The target is 17114_t:CDS:1, from Glomeromycetes.

Target sequence: MSVETSVSAPPPPISRYGNINSIKPIPIQRSGTLTIKELRPWIRGFDITCIILQHLSRRILKTQQEVELHSFLVADETAVCTLVIWENGQHYRGGDIIHITHGETRVHEGSLELTVNKNFGKIKIIDW

Starting minibinder sequence: MFEVVEFPEEAQEVIKEYSKELEKKGKKGVIKIKFINVIEFYLNNGDSGDSSKEIKEILKRMEKRLEKQ

Predicted starting complex, target first:
Amino acid sequence: MSVETSVSAPPPPISRYGNINSIKPIPIQRSGTLTIKELRPWIRGFDITCIILQHLSRRILKTQQEVELHSFLVADETAVCTLVIWENGQHYRGGDIIHITHGETRVHEGSLELTVNKNFGKIKIIDW
Amino acid sequence: MFEVVEFPEEAQEVIKEYSKELEKKGKKGVIKIKFINVIEFYLNNGDSGDSSKEIKEILKRMEKRLEKQ
């Protein structure tokens, strides 16, 4: 019987190799202005300008005390992504055009998130 | 897999070219008009589902502000 002896018992799903490869690397310095479509996981030090389309969520991190995380859907001319703001997130709303300096990206629960460096990052609402 | 949701290339090119034309005339108005176009494009081509009303209100506010300039 053909034998399932086929040593072709499937290797662990490709996702297992992907999981192994998902060990978080040290973020790579990427200076300069990027568009959203140019974002890759685990880069830092870039500038980016986008518009806030929608507030997605608010949650409080009790382990850090007093830290509110706000998530937003943001867009530029190339793409959309999720932005997570660690400080003063309540000051932003849909329609704000923002410029981020010292942006960073991370992977959270399988998804890429744009965020801002806690020490050097700034978010400015562009006054028009 | 870990990528952003990219707009179609044709749409990106239209917005880019229009933005270049406007940059020659002034930067503040150009930025606002660029992002109005981004919102309109998202509404027409993105998955706006339940959020489309909220995003349309954003567009309305931005257009109203632009009229005051």
């Amino acid at each position: 019987m053909s034998v399932e002896t086929s040593v072709s018992a499937p290797p662990p799903p490709i996702s297992r190799y992907g999981n192994i490869n998902s060990i978080k690397p040290i973020p790579i310095q990427r200076s300069g202005t990027l568009t959203i479509k140019e974002l890759r996981p685990w880069i830092r030090g870039f500038d980016i300008t986008c518009i806030i389309l929608q507030h997605l969520s608010r949650r409080i991190l009790k382990t850090q005390q007093e830290v509110e995380l706000h998530s937003f859907l943001v867009a530029d001319e190339t793409a959309v992504c999720t932005l997570v703001i660690w400080e003063n997130g309540q000051h932003y709303r849909g329609g704000d055009i923002i410029h981020i300096t010292h942006g960073e990206t991370r992977v959270h629960e399988g998804s890429l998130e744009l965020t801002v460096n806690k020490n050097f990052g700034k978010i400015k609402i562009i006054d028009w | 897999m870990f990528e952003v949701v990219e707009f179609p290339e044709e749409a990106q090119e239209v917005i880019k070219e229009y933005s270049k034309e406007l940059e020659k005339k002034g930067k503040k108005g150009v930025i606002k008009i660029k992002f109005i176009n981004v919102i309109e494009f998202y509404l027409n081509n993105g998955d706006s589902g339940d959020s489309s009303k909220e995003i349309k209100e954003i567009l309305k506010r931005m257009e109203k502000r632009l009229e005051k300039q």

The structures and binding effects described here, however plausible, are computed rather than measured.

## Mutant 1: Ser51Gln and Glu54Ser

Both mutations lie in helix 3 of the binder, where Ser51 and Glu54 only graze target Gln54. For this variant, predicted affinity stays about level with that of the parent sequence, the best design so far.

The longer Gln51 rests against target Gln54, while binder Ser54 makes no lasting contact. Either this edge of the interface matters little or the two changes offset each other. Neither is kept.

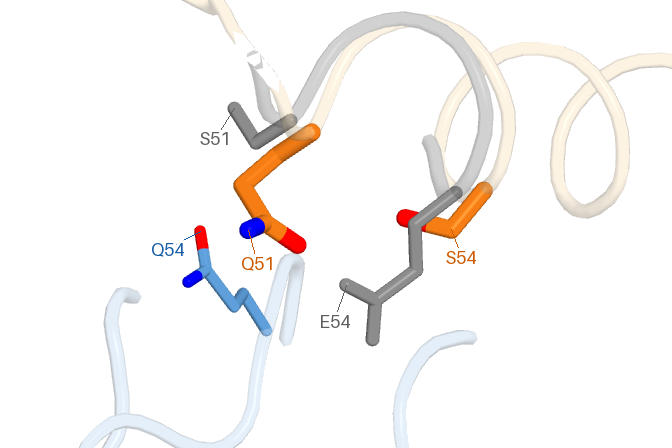
Ser51Gln and Glu54Ser beside target Gln54, with old side chains in gray, new ones in orange and the target in blue. Here and below, any dashes link polar atoms that lie close in one sampled model; the discussion ignores those that don't recur across predictions.

## Mutant 2: Leu66Met

Binder Leu66, late in helix 3, brushes target Trp128. With methionine in its place, affinity is expected to stay put.

Met66 has no persistent partner on the target. The original contact is so marginal that losing it probably costs little, and the parent sequence is unchanged.

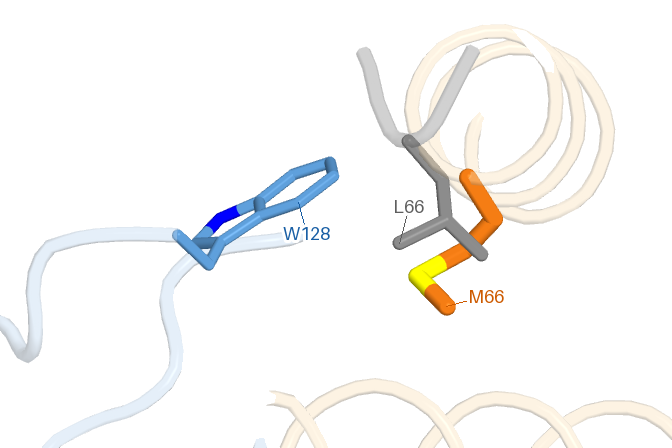
Leu66Met near target Trp128.

## Mutant 3: Phe35Gln and Ile58Met

Phe35, in binder helix 2, nestles among target Thr49, Cys50, Ile51, Asp76 and Ile97, while Ile58, in helix 3, lies against target Gly94 and Gly95. Together, these mutations seem to hurt predicted binding severely.

The mutant cannot be placed reliably on the target, so its contacts are unknown. A polar amide is plausibly a poor substitute for an aromatic ring on this largely hydrophobic patch, although Ile58Met may share the blame. Both are discarded.

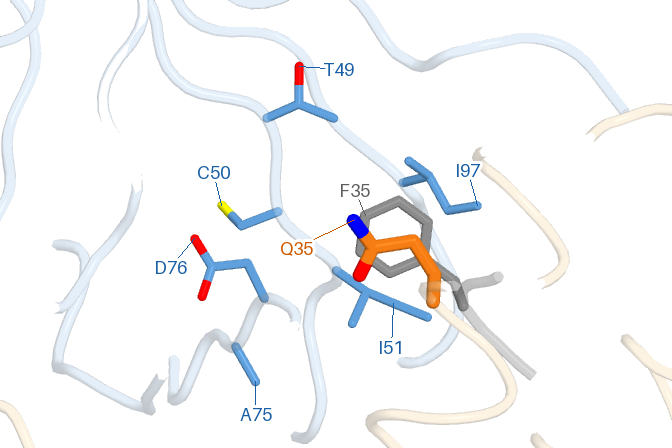
Phe35Gln with target Thr49, Cys50, Ile51, Asp76 and Ile97.

## Mutant 4: Phe35Leu and Leu66Asn

Here leucine replaces the binder's Phe35 ring in the patch around target Ile51 and Ile97, and asparagine replaces binder Leu66 at the fringe of target Trp128. Modified in this way, the binder loses predicted affinity.

Again its position on the target is uncertain, and the pair is dropped. Leucine is nonpolar but smaller than phenylalanine, which suggests that position 35 needs size and shape as well as hydrophobicity. Leu66Asn could also contribute, since asparagine suits helices poorly.

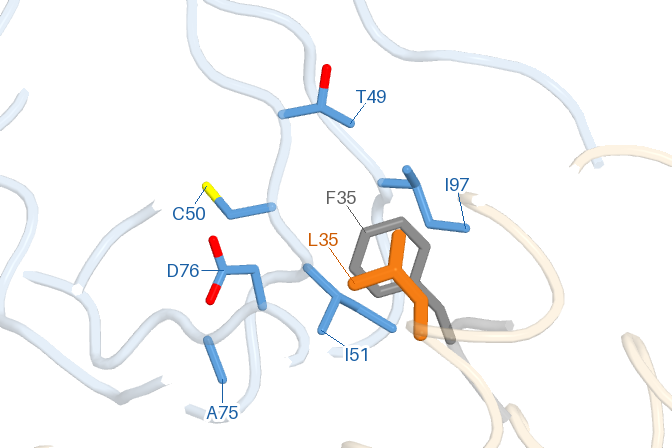
Phe35Leu with target Thr49, Cys50, Ile51, Asp76 and Ile97.

## Mutant 5: Lys32Ile

Lys32, in binder helix 2, leans on target Trp128. For the Lys32Ile variant, computed affinity rises relative to the parent sequence.

Ile32 meets the same tryptophan, while binder Phe35 loses touch with target Asp76. The gain probably reflects a better chemical match, with a compact hydrocarbon replacing a flexible, charged chain against the indole ring. Lys32Ile becomes part of the parent sequence.

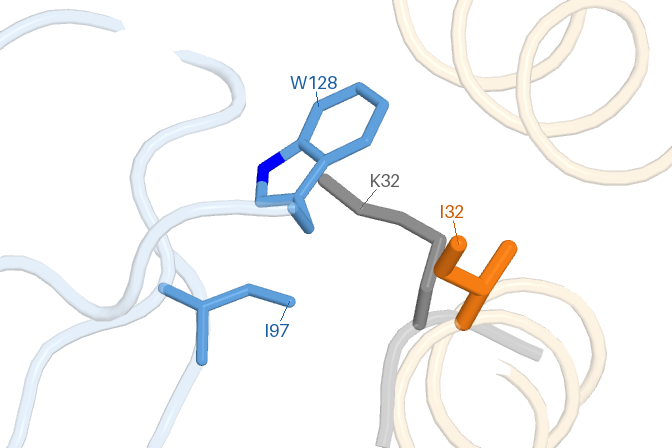
Lys32Ile with target Ile97 and Trp128.

## Mutant 6: Ile58Thr

In the new parent sequence, binder Ile58 touches target Leu53, Gly94 and Gly95. If it becomes threonine, affinity is predicted to decrease.

Of those partners, Thr58 retains only Gly94. Contacts appear elsewhere, including binder Phe2 with target Pro41, but apparently do not make up for the nonpolar surface lost with the smaller, more polar side chain. This mutant is set aside.

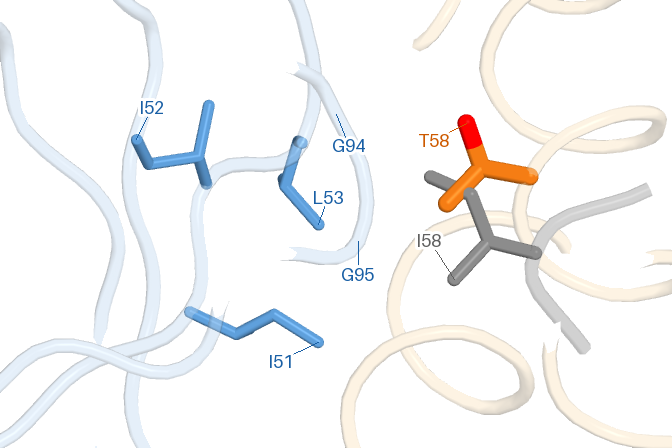
Ile58Thr with target Ile51, Ile52, Leu53, Gly94 and Gly95.

## Mutant 7: Phe7Leu and Ile58Thr

Phe7, in the binder's opening loop, lies along target Glu77, Thr78, Ala79 and Val80 and shares a backbone hydrogen bond with Thr78. Its mutation to leucine accompanies Ile58Thr, beside target Leu53, Gly94 and Gly95. The combination appears very damaging to modelled binding.

Leu7 keeps the hydrogen bond but no longer reaches target Glu77 or Val80. Binder Thr58 touches target Gly94 and hydrogen-bonds to the backbone of Leu53. Since Ile58Thr alone costs less, removing the broad ring probably adds to the damage. The pair is rejected.

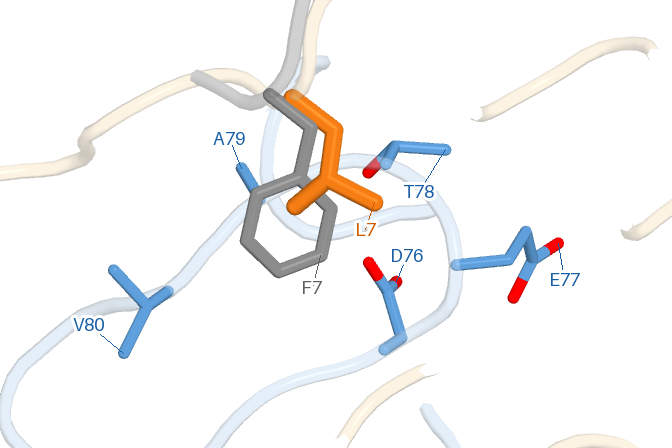
Phe7Leu along target Asp76 to Val80.

## Mutant 8: Met62Leu

Met62, in binder helix 3, spans target Ile51 and Trp128. The binder is modified through Met62Leu alone, and its predicted affinity falls.

Leu62 reaches only target Ile51. Among other shifts, binder Arg65 loses its hydrogen bond to the backbone of target Trp128, and binder Ile55 leaves target Leu53. Methionine's long, unbranched chain seems better able to bridge the two hydrophobic residues, so it stays.

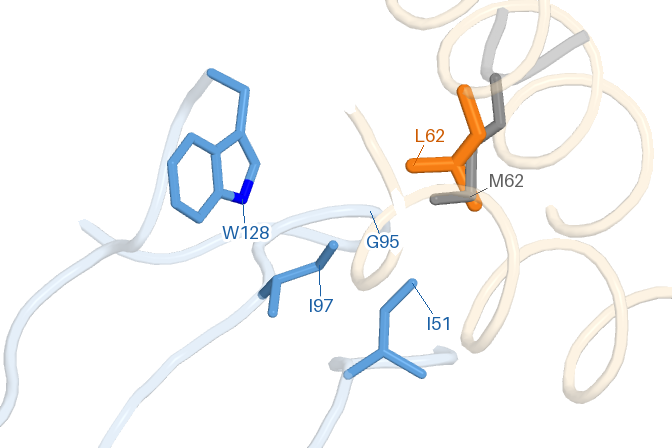
Met62Leu with target Ile51, Gly95, Ile97 and Trp128.

## Mutant 9: Tyr42Trp

Tyr42, in binder helix 2, covers the target's strand residues Leu53, Leu73 and Val80. For the Tyr42Trp variant, predicted affinity drops below that of the parent sequence.

Trp42 has the same partners, but binder Ile55 and Ile58 both lose contact with target Leu53. The larger ring may crowd helix 3 away, so a mutation can preserve its own contacts at its neighbours' expense. Tyrosine is retained.

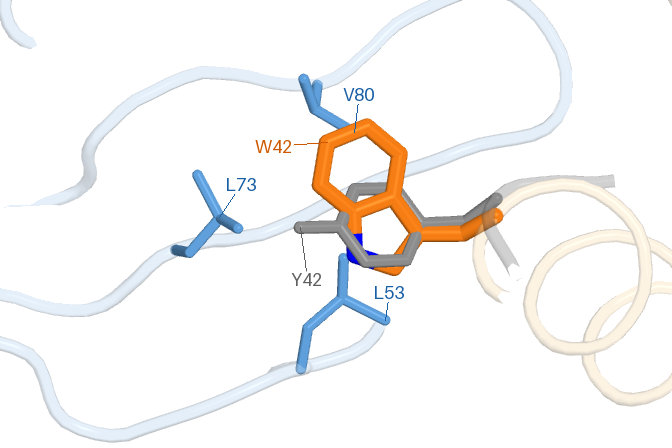
Tyr42Trp with target Leu53, Leu73 and Val80.

## Mutant 10: Gly29Asn and Ile58Thr

Binder Gly29 sits in the loop before helix 2 without a stable target contact, while binder Ile58 meets target Leu53, Gly94 and Gly95. With both mutated, affinity is expected to increase.

Asn29 also stays clear of the target, and Thr58 again keeps only target Gly94. Binder Phe2, Val4 and Phe35 gain contacts with target Pro41, Ala79 and Asp76, respectively. Because Ile58Thr alone is unfavorable in the same parent sequence, the difference points to Gly29Asn. The contacts do not explain it directly, though replacing glycine might steady the loop. Both mutations are carried forward.

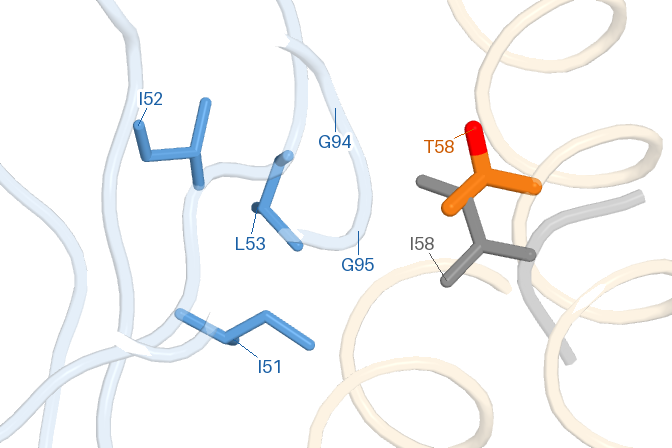
Ile58Thr with target Ile51, Ile52, Leu53, Gly94 and Gly95.

## Mutant 11: Glu9Tyr and Tyr42Phe

Glu9, in binder helix 1, forms a salt bridge with target Lys37, and binder Tyr42 rests on target Leu53, Leu73 and Val80. These two mutations seem to matter little for predicted binding.

Tyr9 gives up the salt bridge and finds no replacement, whereas Phe42 holds all the tyrosine's partners. Binder Val4 and Thr58 also shed contacts. Unless opposing effects cancel, neither that salt bridge nor the Tyr42 hydroxyl appears essential. The parent sequence stands.

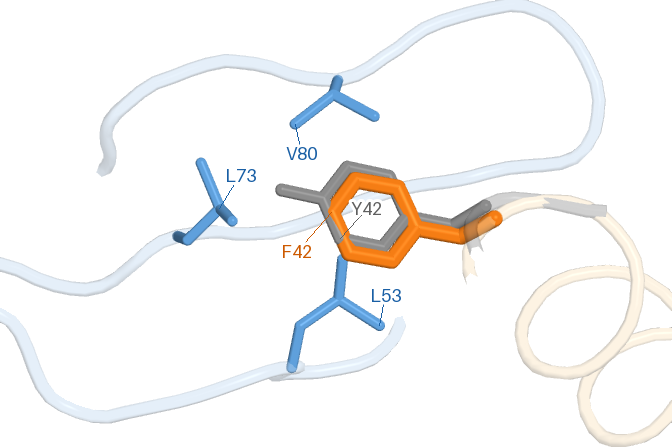
Tyr42Phe with target Leu53, Leu73 and Val80.

## Mutant 12: Tyr42Arg and Arg65Glu

Binder Tyr42 faces target Leu53, Leu73 and Val80, while Arg65, in helix 3, lies against target Trp128 and hydrogen-bonds to its backbone. With these two modifications, the binder's computed affinity falls sharply.

Arg42 touches only target Val80. Glu65 loses the hydrogen bond and scarcely reaches target Trp128, from which binder Leu66 also separates. A charge probably suits the leucine-rich patch poorly, and a carboxylate cannot donate a hydrogen bond as arginine does. Either mutation could dominate, and neither is kept.

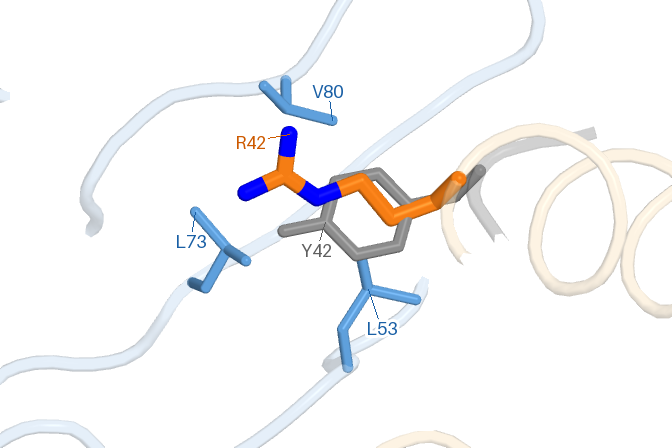
Tyr42Arg with target Leu53, Leu73 and Val80.

## Mutant 13: Met1Ile and Val5Thr

In the binder's opening loop, Met1 skims target Gly110, Ser111 and Leu112, and Val5 both touches target Val80 and hydrogen-bonds to it backbone to backbone. For the double variant, modelled affinity rises above that of the parent sequence.

Ile1 merely grazes target Gly110, and Thr5 keeps the hydrogen bond but loses the packing against target Val80. These contacts do not account for the gain, and neither mutation can be credited alone. Both enter the parent sequence.

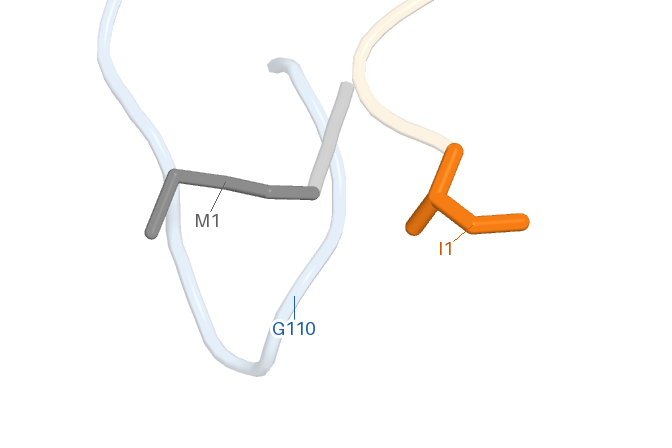
Met1Ile near target Gly110, with the old binder superimposed on the new pose.

## Mutant 14: Phe7Leu

Binder Phe7, still lying along target Glu77 to Val80, now changes by itself. With leucine there, affinity is expected to decrease greatly.

Leu7 preserves the backbone hydrogen bond to target Thr78 but misses Val80. Other losses include the salt bridge from binder Glu6 to target Lys37. The backbone bond is apparently not enough, and the flat ring may help seat the whole loop. Phe7 stays.

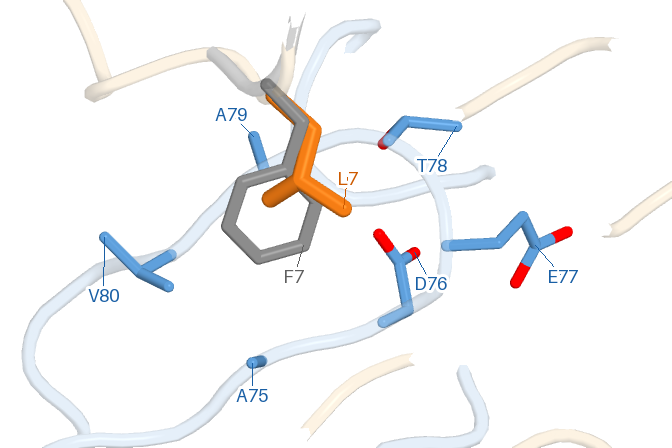
Phe7Leu along target Ala75 to Val80.

## Mutant 15: Phe7Leu and Ile39Val

Replacement of the binder's Phe7 ring beside target Glu77 to Val80 is paired with shortening Ile39, which touches target Ile51 from helix 2. This combination seems to harm predicted binding badly.

Val39 contacts target Ile51 and also Leu53, but Leu7 loses target Glu77 and Val80, and binder Tyr42 leaves target Leu73. Phe7Leu alone causes a large drop, so all that can be said of valine is that it offers no rescue. Both are dropped.

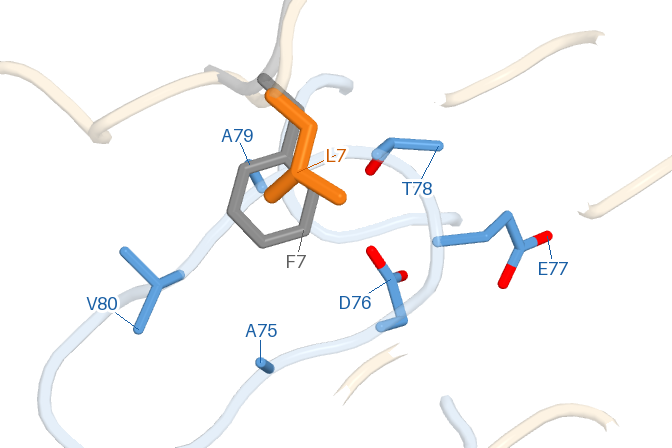
Phe7Leu beside target Ala75 to Val80.

## Mutant 16: Ile15Arg and Arg65Tyr

Ile15, in binder helix 1, rests on target Glu77, while binder Arg65 touches and hydrogen-bonds to target Trp128. The binder is altered at both sites, and its predicted affinity declines.

Arg15 makes no lasting contact, despite the opposite charge of target Glu77. Tyr65 stays against target Trp128 without the hydrogen bond, and binder Lys28 newly engages target Asp127 and Trp128. The loss at either mutated site could explain the result, and the pair is not adopted.

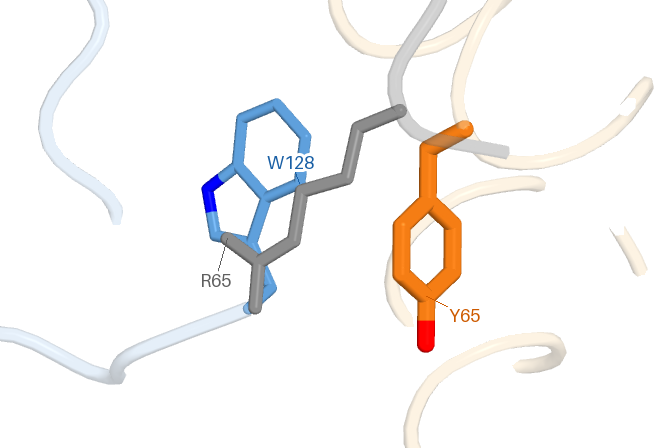
Arg65Tyr near target Trp128, with the old binder superimposed on the new pose.

## Mutant 17: Phe7Leu and Phe35Tyr

Binder Phe7 lines target Glu77 to Val80, and binder Phe35 fills the patch around target Ile51 and Ile97. For the variant changing both, computed affinity falls far below that of the parent sequence.

Leu7 again misses target Glu77 and Val80. Tyr35 keeps target Cys50, Ile51 and Ile97 but loses Thr49 and Asp76. The added hydroxyl may displace the ring, though Phe7Leu could explain the outcome by itself. Neither is kept.

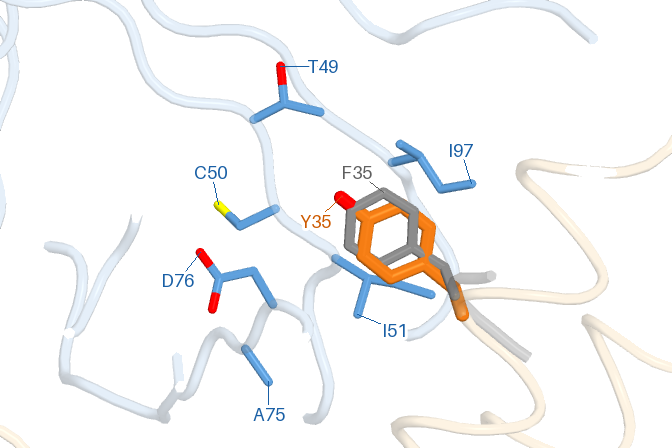
Phe35Tyr with target Thr49, Cys50, Ile51, Asp76 and Ile97.

## Mutant 18: Glu54Gln and Leu66Phe

In binder helix 3, Glu54 lightly touches target Gln54 and His55, and Leu66 now sits against target Trp128. Should both change, affinity is predicted to decrease.

The binder's new Gln54 remains just as peripheral, while Phe66 only brushes target Trp128. The bulkier ring may fit poorly beside the tryptophan, although the lost charge at position 54 could also matter. The parent sequence is retained.

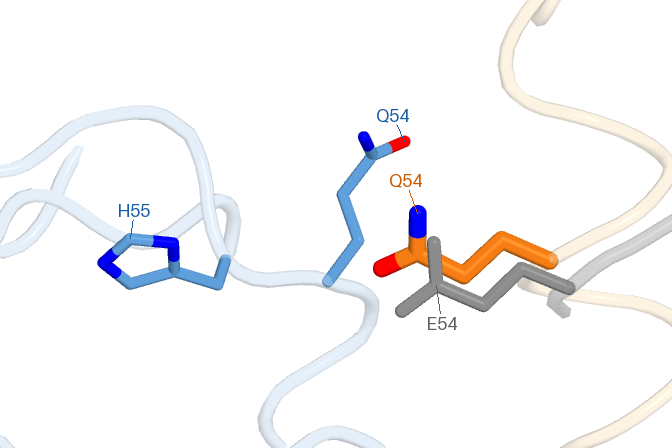
Binder Glu54Gln with target Gln54 and His55.

## What the predictions favor

The best design is mutant 13, which carries Met1Ile, Val5Thr, Gly29Asn, Lys32Ile and Ile58Thr. It is predicted to bind far better than the starting sequence, with a confidently modelled interface.

Final sequence: IFEVTEFPEEAQEVIKEYSKELEKKGKKNVIIIKFINVIEFYLNNGDSGDSSKEIKETLKRMEKRLEKQ

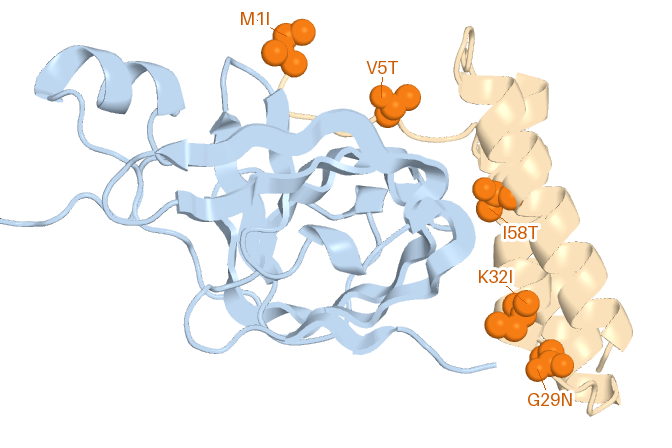
The final complex, with the target in pale blue, the binder in pale orange and side chains that differ from the start as orange spheres.

The predictions favor a binder anchored by aromatic rings: Phe7 along target Glu77 to Val80, Phe35 against target Ile51 and Ile97, and tyrosine or perhaps phenylalanine at position 42 over target Leu53, Leu73 and Val80. Around target Trp128, they favor a nonpolar Ile32, a long, flexible Met62 and, less certainly, a hydrogen-bonding Arg65. They also favor Asn29 with Thr58, and Ile1 with Thr5, for reasons the contacts leave open.

The clearest things to avoid in the binder are leucine at position 7 or 62, tryptophan at 42, and Thr58 without Asn29. Replacing Phe35, Ile15 or Arg65, placing a charge at 42, or putting phenylalanine at 66 also looks unfavorable, though that evidence comes only from paired mutations.